Minibinder variants against an Oceanospirillales CdiI protein

The target was a CdiI immunity protein domain-containing protein from Oceanospirillales, possibly a single domain of it.

Target sequence: MEWFERLADKYNLFACEQDMGITNANGDRLDEYIDIFLNHQAEDKWEWEELADLVFESANEIMLDGELSIEQTERIKLIVLEHKDKYPNQFKYWINFSNETDYPIKKLVKLGIVK

Starting binder and first lead: MDDFLSAADLSKFSKEVLSLAEELLRRGPGSKTSKRTIEFIKRQFTEGAFDSKRELKKAVRRLKRYDARGGEDPKFARALDELLDEIDRAA

The predicted pose of the binder on its target:
């Protein structure tokens, strides 16, 4: 069984080798997705990157229509701060690929990196 | 924000979203889009009912992200933005 199939079975996601974050993005599950990111023992870098994208895509969904809670904001900033040196490419991707109008989460990722 | 849309507006916008999803699928999102993602798009737009303004906007934004991932088409991106604006105004 492939790594993305195992994740999908374990966490009730649609199995996607690519675009898992976009496909499974769900603002209503953001707190759950943050918990998954923090507690799941990722076996390699690409598994970690897809779980991070799941968090960022879902948070972005909330921010397009409203605001993250204070707790959600702090947890995401902490994720960025704690992982920026270990996995810098994923945070560079989120900062660089698009505009802040469609991707308001980009501002929050930037803040976590500088701190 | 008001999430209410009439049944007529829900039906109208669902058809528009499905039309744009079919257009995305016809062009092929390119080699960057997996077969499983294509299967998800097809399933979501043939089996799912969009039963609120929030769900319609979510679907449109997801199509935007897939389009951007596959090499953004400006005409398609504008059509999605216009649909989002129409959905917002219908409240």
């Amino acid at each position: 069984m492939e790594w993305f199939e195992r994740l999908a079975d374990k966490y009730n996601l649609f199995a996607c080798e690519q675009d898992m974050g976009i496909t499974n993005a769900n603002g209503d599950r953001l707190d759950e997705y943050i918990d998954i990111f923090l507690n799941h023992q990722a076996e390699d870098k690409w598994e970690w990157e897809e779980l991070a994208d799941l968090v960022f895509e879902s948070a972005n969904e909330i921010m397009l229509d409203g605001e993250l809670s204070i707790e959600q904001t702090e947890r995401i900033k902490l994720i960025v701060l704690e992982h920026k040196d270990k996995y810098p490419n994923q945070f560079k991707y989120w900062i660089n690929f698009s505009n802040e109008t469609d991707y308001p989460i980009k501002k929050l990722v930037k803040l976590g990196i500088v701190k | 924000m008001d999430d209410f849309l009439s049944a007529a507006d829900l039906s109208k916008f669902s058809k528009e979203v499905l039309s744009l999803a079919e257009e995305l699928l016809r062009r092929g999102p390119g080699s960057k889009t997996s077969k499983r993602t294509i299967e998800f798009i097809k399933r979501q737009f043939t089996e799912g009912a969009f039963d609120s303004k929030r769900e319609l906007k979510k679907a449109v934004r997801r199509l935007k992200r897939y389009d951007a991932r596959g090499g953004e088409d400006p005409k398609f991106a504008r059509a999605l933005d216009e649909l989002l604006d129409e959905i917002d105004r219908a409240a």

All structures and outcomes were computed, and none was confirmed by experiment.

Variant 1. Predicted affinity after p.Arg54His and p.Lys58Gly stood below that of the starting binder. In binder helix 4, Arg54 had formed a salt bridge with target Asp28, whereas the shorter, mostly neutral histidine only grazed target Asp65. Gly58 gave up light contact with target Asn26 and Glu61. Removing positive charge beside these acids probably hurt.

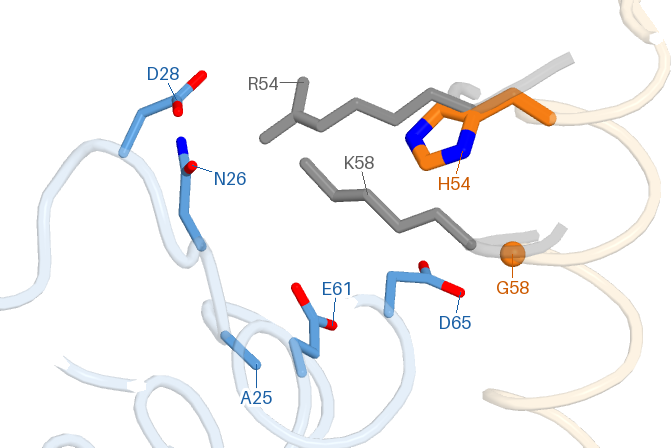
Binder p.Lys58Gly and p.Arg54His near target Asn26, Asp28, Glu61 and Asp65, with old side chains gray, new ones orange and target residues blue. Throughout, dashed lines are the polar contacts of just the one model drawn; the text counts only contacts that most of the models share.

Variant 2. Carrying p.Arg43Tyr and p.Lys64Arg, the binder was predicted to bind worse than the current lead. Tyr43, in helix 3, lost arginine's faint touch on target Phe14, while Arg64, in helix 4, preserved the salt bridge to target Asp102. These small differences did not clearly explain the decline.

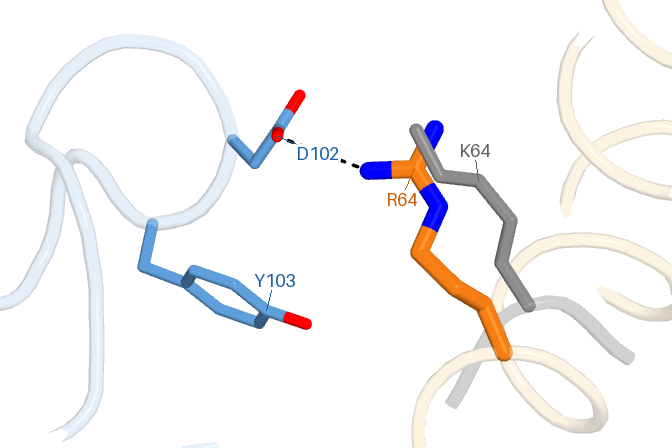
Binder p.Lys64Arg near target Asp102 and Tyr103.

Variant 3. With p.Lys32Val and p.Lys64Tyr, predicted affinity was compromised. Val32, in helix 2, lost marginal contact with target Gln18 and Asp19. Tyr64 rested against target Asp102 and Tyr103, but this packing may have been a poor exchange for lysine's salt bridge.

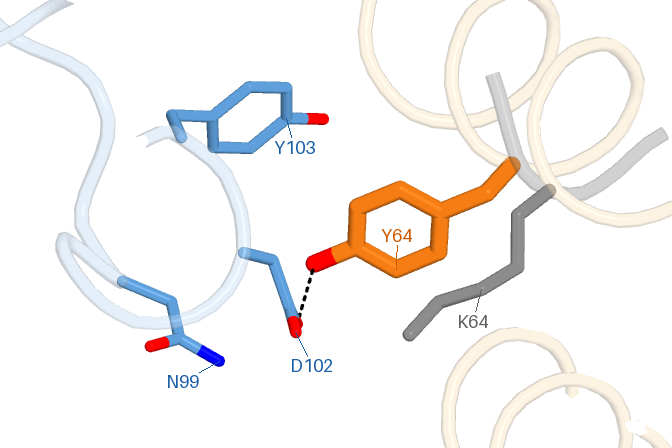
Binder p.Lys64Tyr near target Asn99, Asp102 and Tyr103.

Variant 4. Modelled affinity after p.Tyr66Leu and p.Ala68Pro fell far below the current lead's. Binder Tyr66 had packed against target Ile22 and hydrogen-bonded to Thr23, while binder Ala68 had brushed target Tyr103. The variant could not be placed reliably, leaving its contacts unknown. Leucine lacks the hydroxyl and proline could have disrupted helix 4, so either might have been responsible.

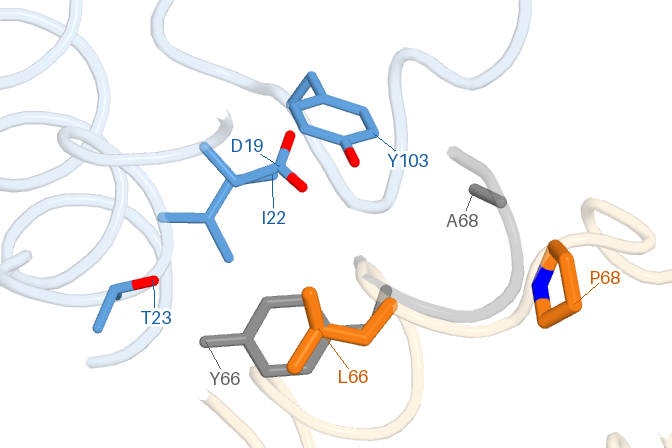
Binder p.Tyr66Leu and p.Ala68Pro near target Asp19, Ile22, Thr23 and Tyr103.

Variant 5. Carrying p.Lys57His and p.Lys58Tyr, the binder was expected to bind more weakly than the current lead. It adopted a different pose, with Tyr58 against target Ile22 and Tyr93, away from Asn26 and Glu61. His57 made no lasting contact, suggesting that the lost salt bridge from Lys57 to target Asp65 had helped orient helix 4.

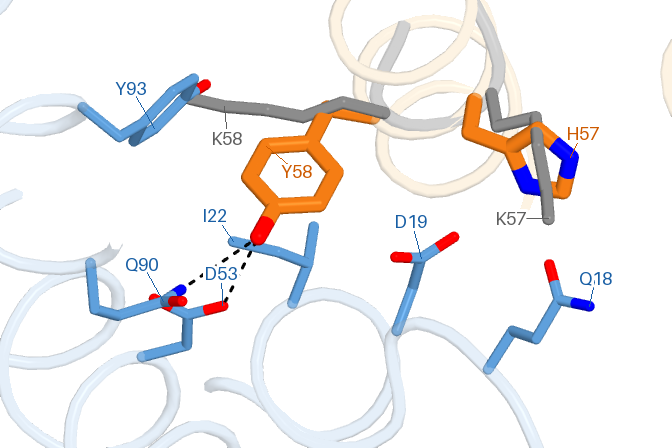
Binder p.Lys58Tyr and p.Lys57His, with the old binder laid onto the new pose, near target Ile22, Asp53 and Tyr93.

Variant 6. For p.Arg65Lys with p.Arg69Lys, both in helix 4, the prediction was reduced affinity. Lys65 kept the salt bridge to target Glu57 and the surrounding packing but lost the hydrogen bond to target Tyr103. Lys69 still paired with target Asp19 and added packing against Ile22. Charge alone seemed insufficient, perhaps because arginine's guanidinium can engage more partners at once.

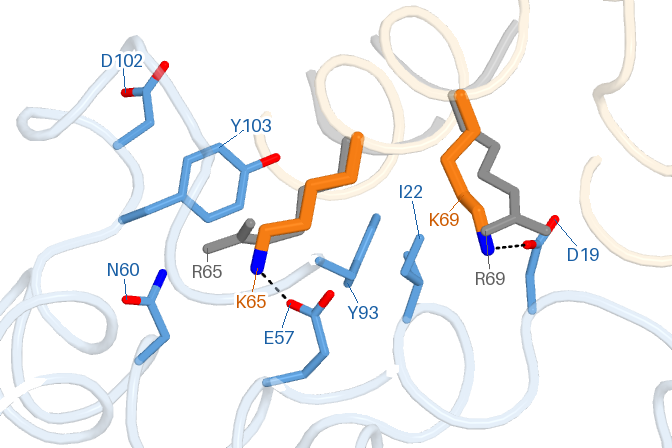
Binder p.Arg65Lys and p.Arg69Lys near target Asp19, Ile22, Glu57 and Tyr103.

Variant 7. Computed affinity after p.Arg43Lys and p.Arg69Trp stood below that of the current lead. Lys43 lost the slight contact with target Phe14. Trp69 lay against target Tyr93 in place of the salt bridge to Asp19, and the aromatic contact apparently did not compensate.

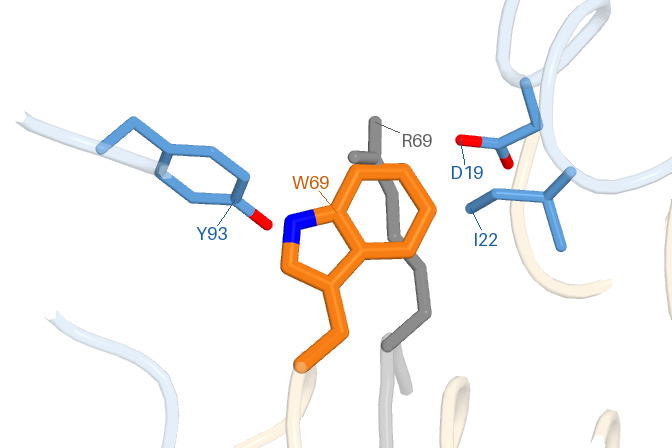
Binder p.Arg69Trp near target Asp19, Ile22 and Tyr93.

Variant 8. Carrying p.Arg54Lys and p.Lys58Arg, the binder was predicted to bind better than the current lead. Lys54 maintained the salt bridge to target Asp28. Where Lys58 had only skimmed the surface, Arg58 formed salt bridges with target Asp28 and Glu61, hydrogen-bonded to Asn26, and packed against Asn26 and Glu61. Binder Arg62 also gained packing and a backbone hydrogen bond at target Thr23. The reach of Arg58 was the likeliest explanation, though it was not tested alone. Both mutations were carried forward.

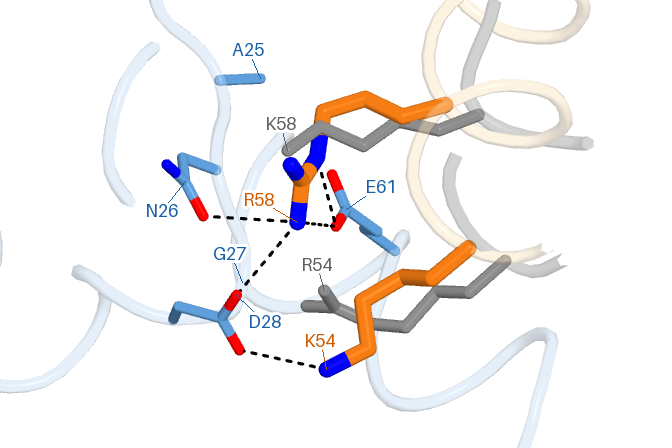
Binder p.Lys58Arg and p.Arg54Lys near target Asn26, Asp28 and Glu61.

Variant 9. With p.Thr33Leu and p.Ile38Val, predicted affinity improved. Binder loop residue 33 only grazed target Asp19 before and after, and residue 38, in helix 3, had no stable contact in either form. Nearby, binder Ser34 and Arg36 gained packing against target Glu17, while binder Arg62 lost its hydrogen bond to the target Ile22 backbone. The benefit may have been indirect, through a resettling of the loop. This variant became the current lead.

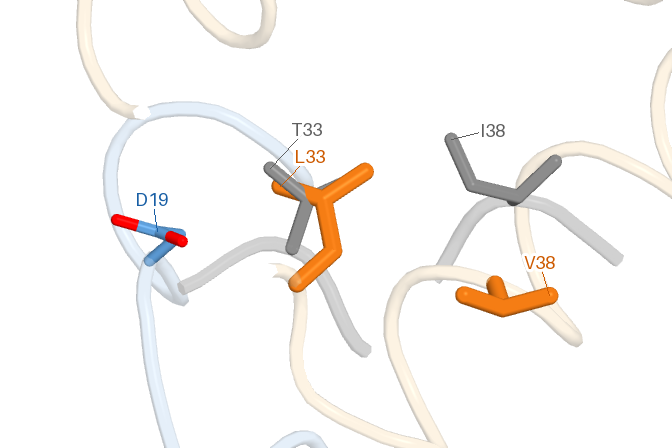
Binder p.Thr33Leu and p.Ile38Val, with target Asp19.

Variant 10. Predicted affinity after p.Arg58Ile and p.Tyr66Phe stood far below the current lead's. Ile58 abandoned arginine's polar network and scarcely reached target Glu61. Phe66 packed against target Ile22 and Thr23 but could not hydrogen-bond to Thr23. New polar contacts from binder Arg61 and Arg62 apparently failed to offset these losses.

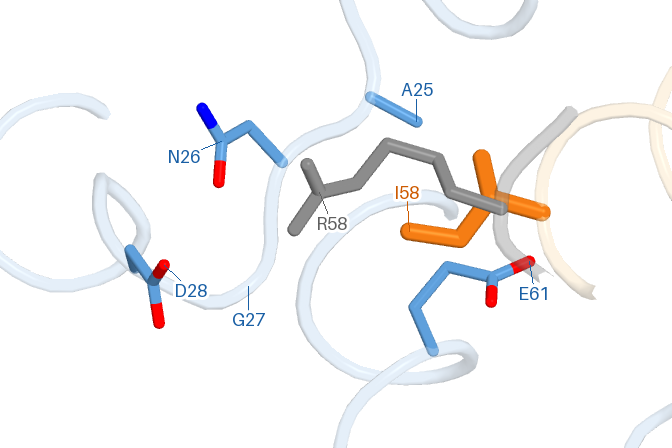
Binder p.Arg58Ile near target Asn26, Asp28 and Glu61.

Variant 11. Carrying p.Phe40Trp and p.Arg58Thr, the binder was modelled as binding worse than the current lead. Trp40, in helix 3, covered target Phe14 and Thr23 as phenylalanine had. Thr58 kept only a faint contact with target Glu61, and binder Lys54 also lost its salt bridge to target Asp28. Despite new salt bridges elsewhere, this again pointed to the value of Arg58.

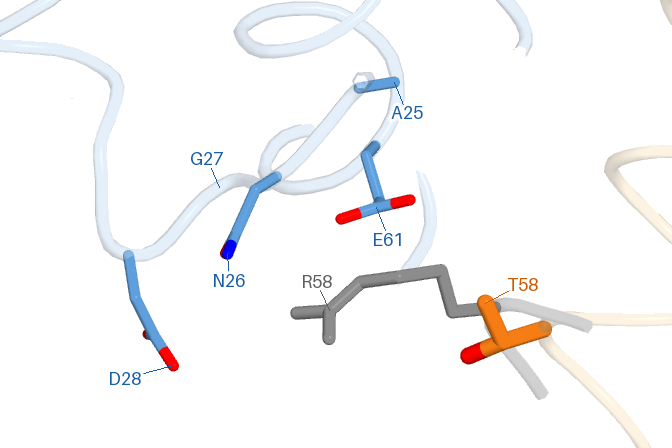
Binder p.Arg58Thr near target Asn26, Asp28 and Glu61.

Variant 12. For p.Phe40Thr with p.Arg62Leu, predicted affinity was severely compromised, and no trustworthy pose emerged. Threonine offered much less surface than the ring that had covered target Phe14 and Thr23. Leucine's side chain could not replace the hydrogen bond from Arg62, in helix 4, to the target Thr23 backbone. Either loss could have mattered.

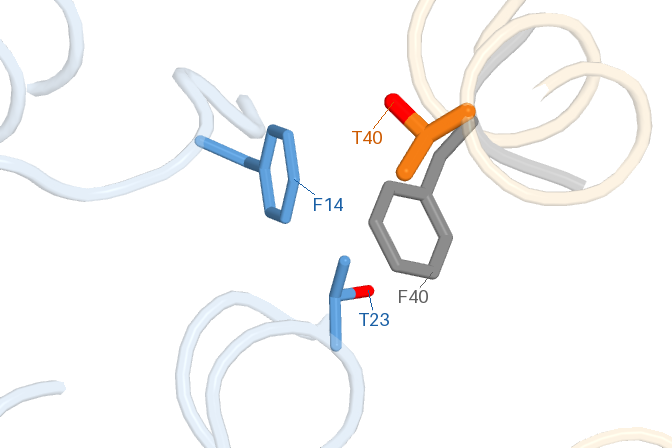
Binder p.Phe40Thr near target Phe14 and Thr23.

Variant 13. Expected affinity after p.Lys57Leu and p.Arg69Phe dropped far below the current lead's. The original residues had formed salt bridges with target Asp65 and Asp19, respectively. The variant's placement was too uncertain to assign contacts, but hydrophobic replacements plausibly left helix 4 without charged anchors at opposite ends of the site.

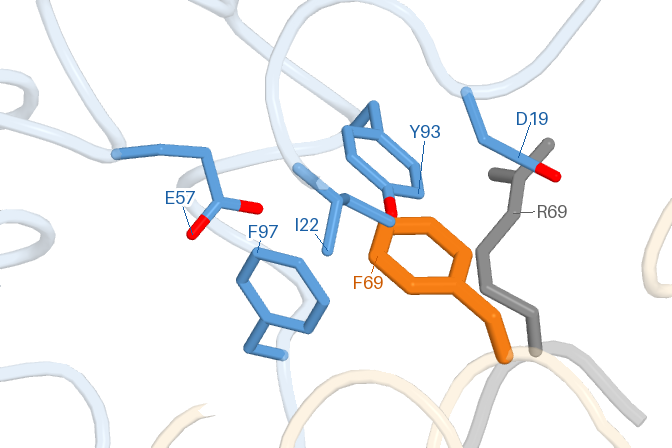
Binder p.Arg69Phe near target Asp19, Ile22 and Tyr93.

Variant 14. Carrying p.Arg65Met and p.Tyr66Lys, the binder was predicted to bind far worse than the current lead. Met65 retained only packing against target Tyr103, losing the hydrogen bond there and the salt bridge to Glu57. Lys66 still touched target Ile22 but no longer bonded to Thr23. The pose shifted, binder Arg69 gained salt bridges to target Asp53 and Glu57, and binder Ser34 and Arg36 lost contacts. The original pair probably helped hold the binder in register.

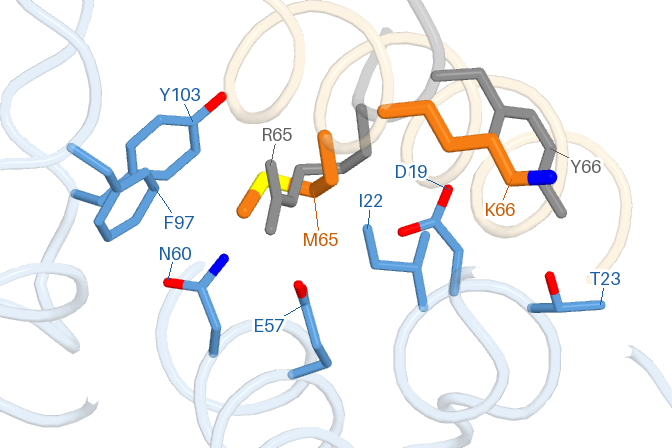
Binder p.Arg65Met and p.Tyr66Lys near target Ile22, Thr23, Glu57 and Tyr103.

Variant 15. With p.Arg62Lys and p.Gly70His, computed affinity improved. Arg62 had packed against target Ile22 and bonded to the Thr23 backbone, whereas Lys62 hydrogen-bonded to the backbone of Ile22, Thr23 and Ala25. Its compact ammonium group may have fitted that cluster of carbonyls better. In helix 4, where Gly70 had made no lasting contact, histidine packed against and hydrogen-bonded to target Asp19. Either could have contributed, and both were kept.

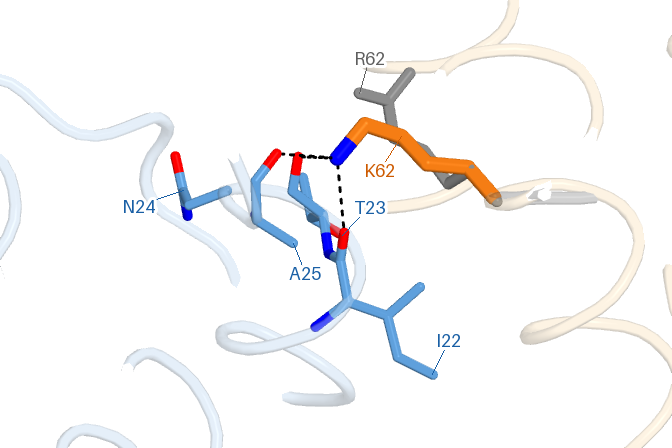
Binder p.Arg62Lys near target Ile22, Thr23, Asn24 and Ala25.

Variant 16. Predicted affinity after p.Leu33Val and p.Arg61Leu stood far below the current lead's. Val33 lost light contact with target Gln18 and Asp19. Leu61, in helix 4, still packed against target Leu64 but forfeited the salt bridge to Asp65, so hydrophobic contact alone seemed inadequate. Binder Ser34 and Arg36 also lost their contacts with target Gln18 and Glu5, respectively, which may have added to the decline.

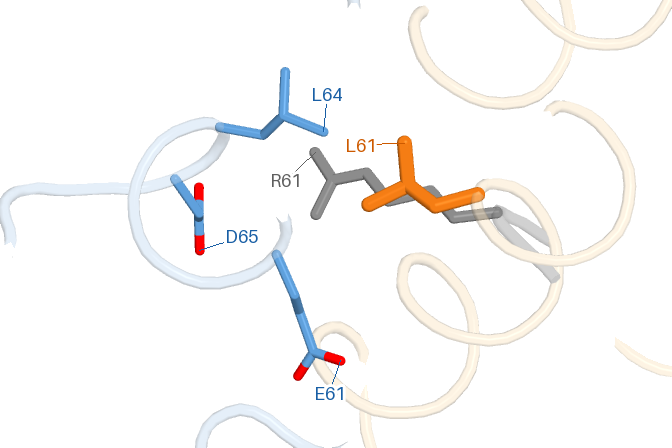
Binder p.Arg61Leu near target Glu61, Leu64 and Asp65.

The best design was variant 15, which combined p.Thr33Leu, p.Ile38Val, p.Arg54Lys, p.Lys58Arg, p.Arg62Lys and p.Gly70His. Its interface was modelled with confidence, and it was predicted to bind far better than the starting binder.

Final sequence: MDDFLSAADLSKFSKEVLSLAEELLRRGPGSKLSKRTVEFIKRQFTEGAFDSKKELKRAVRKLKRYDARHGEDPKFARALDELLDEIDRAA

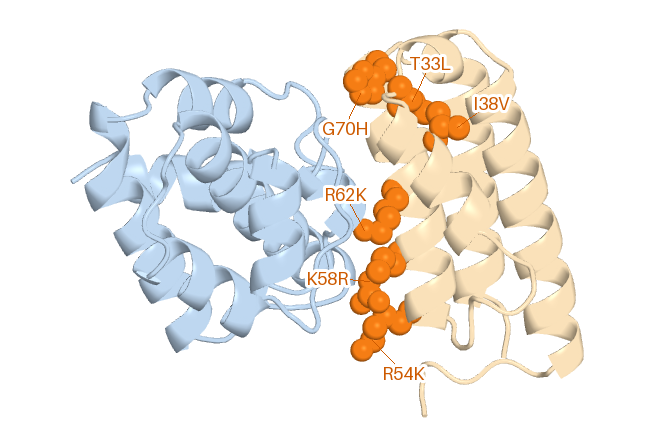
The final complex, with the target pale blue, the binder pale orange and side chains that differ from the start shown as orange spheres.

Mutations always came in pairs, so preferences at single positions remained inferences. The predictions favored long, positively charged side chains along binder helix 4, each matched to target acids: Lys54 to Asp28, Lys57 and Arg61 to Asp65, Arg58 to Asp28 and Glu61, Lys64 to Asp102, Arg65 to Glu57, and Arg69 to Asp19. Arginine appeared preferable where several partners were within reach, as at binder positions 58 and 65, while lysine suited the target backbone carbonyls facing position 62.

The favored design also placed aromatic binder residues at the edge of this charged surface: Phe40 against target Phe14 and Thr23, Tyr66 against Ile22 with a hydrogen bond to Thr23, and His70 bonded to Asp19. Binder Ser34 and Arg36 extended the interface to target Gln18, Cys16 and Glu5. Binder Asp81 remained near the like-charged target Asp102, a possible repulsion that went untested.

The predictions argued against trading salt bridges for neutral or hydrophobic side chains, even when packing survived. They also disfavored variants that replaced binder Tyr66, shrank Phe40 or put proline in helix 4.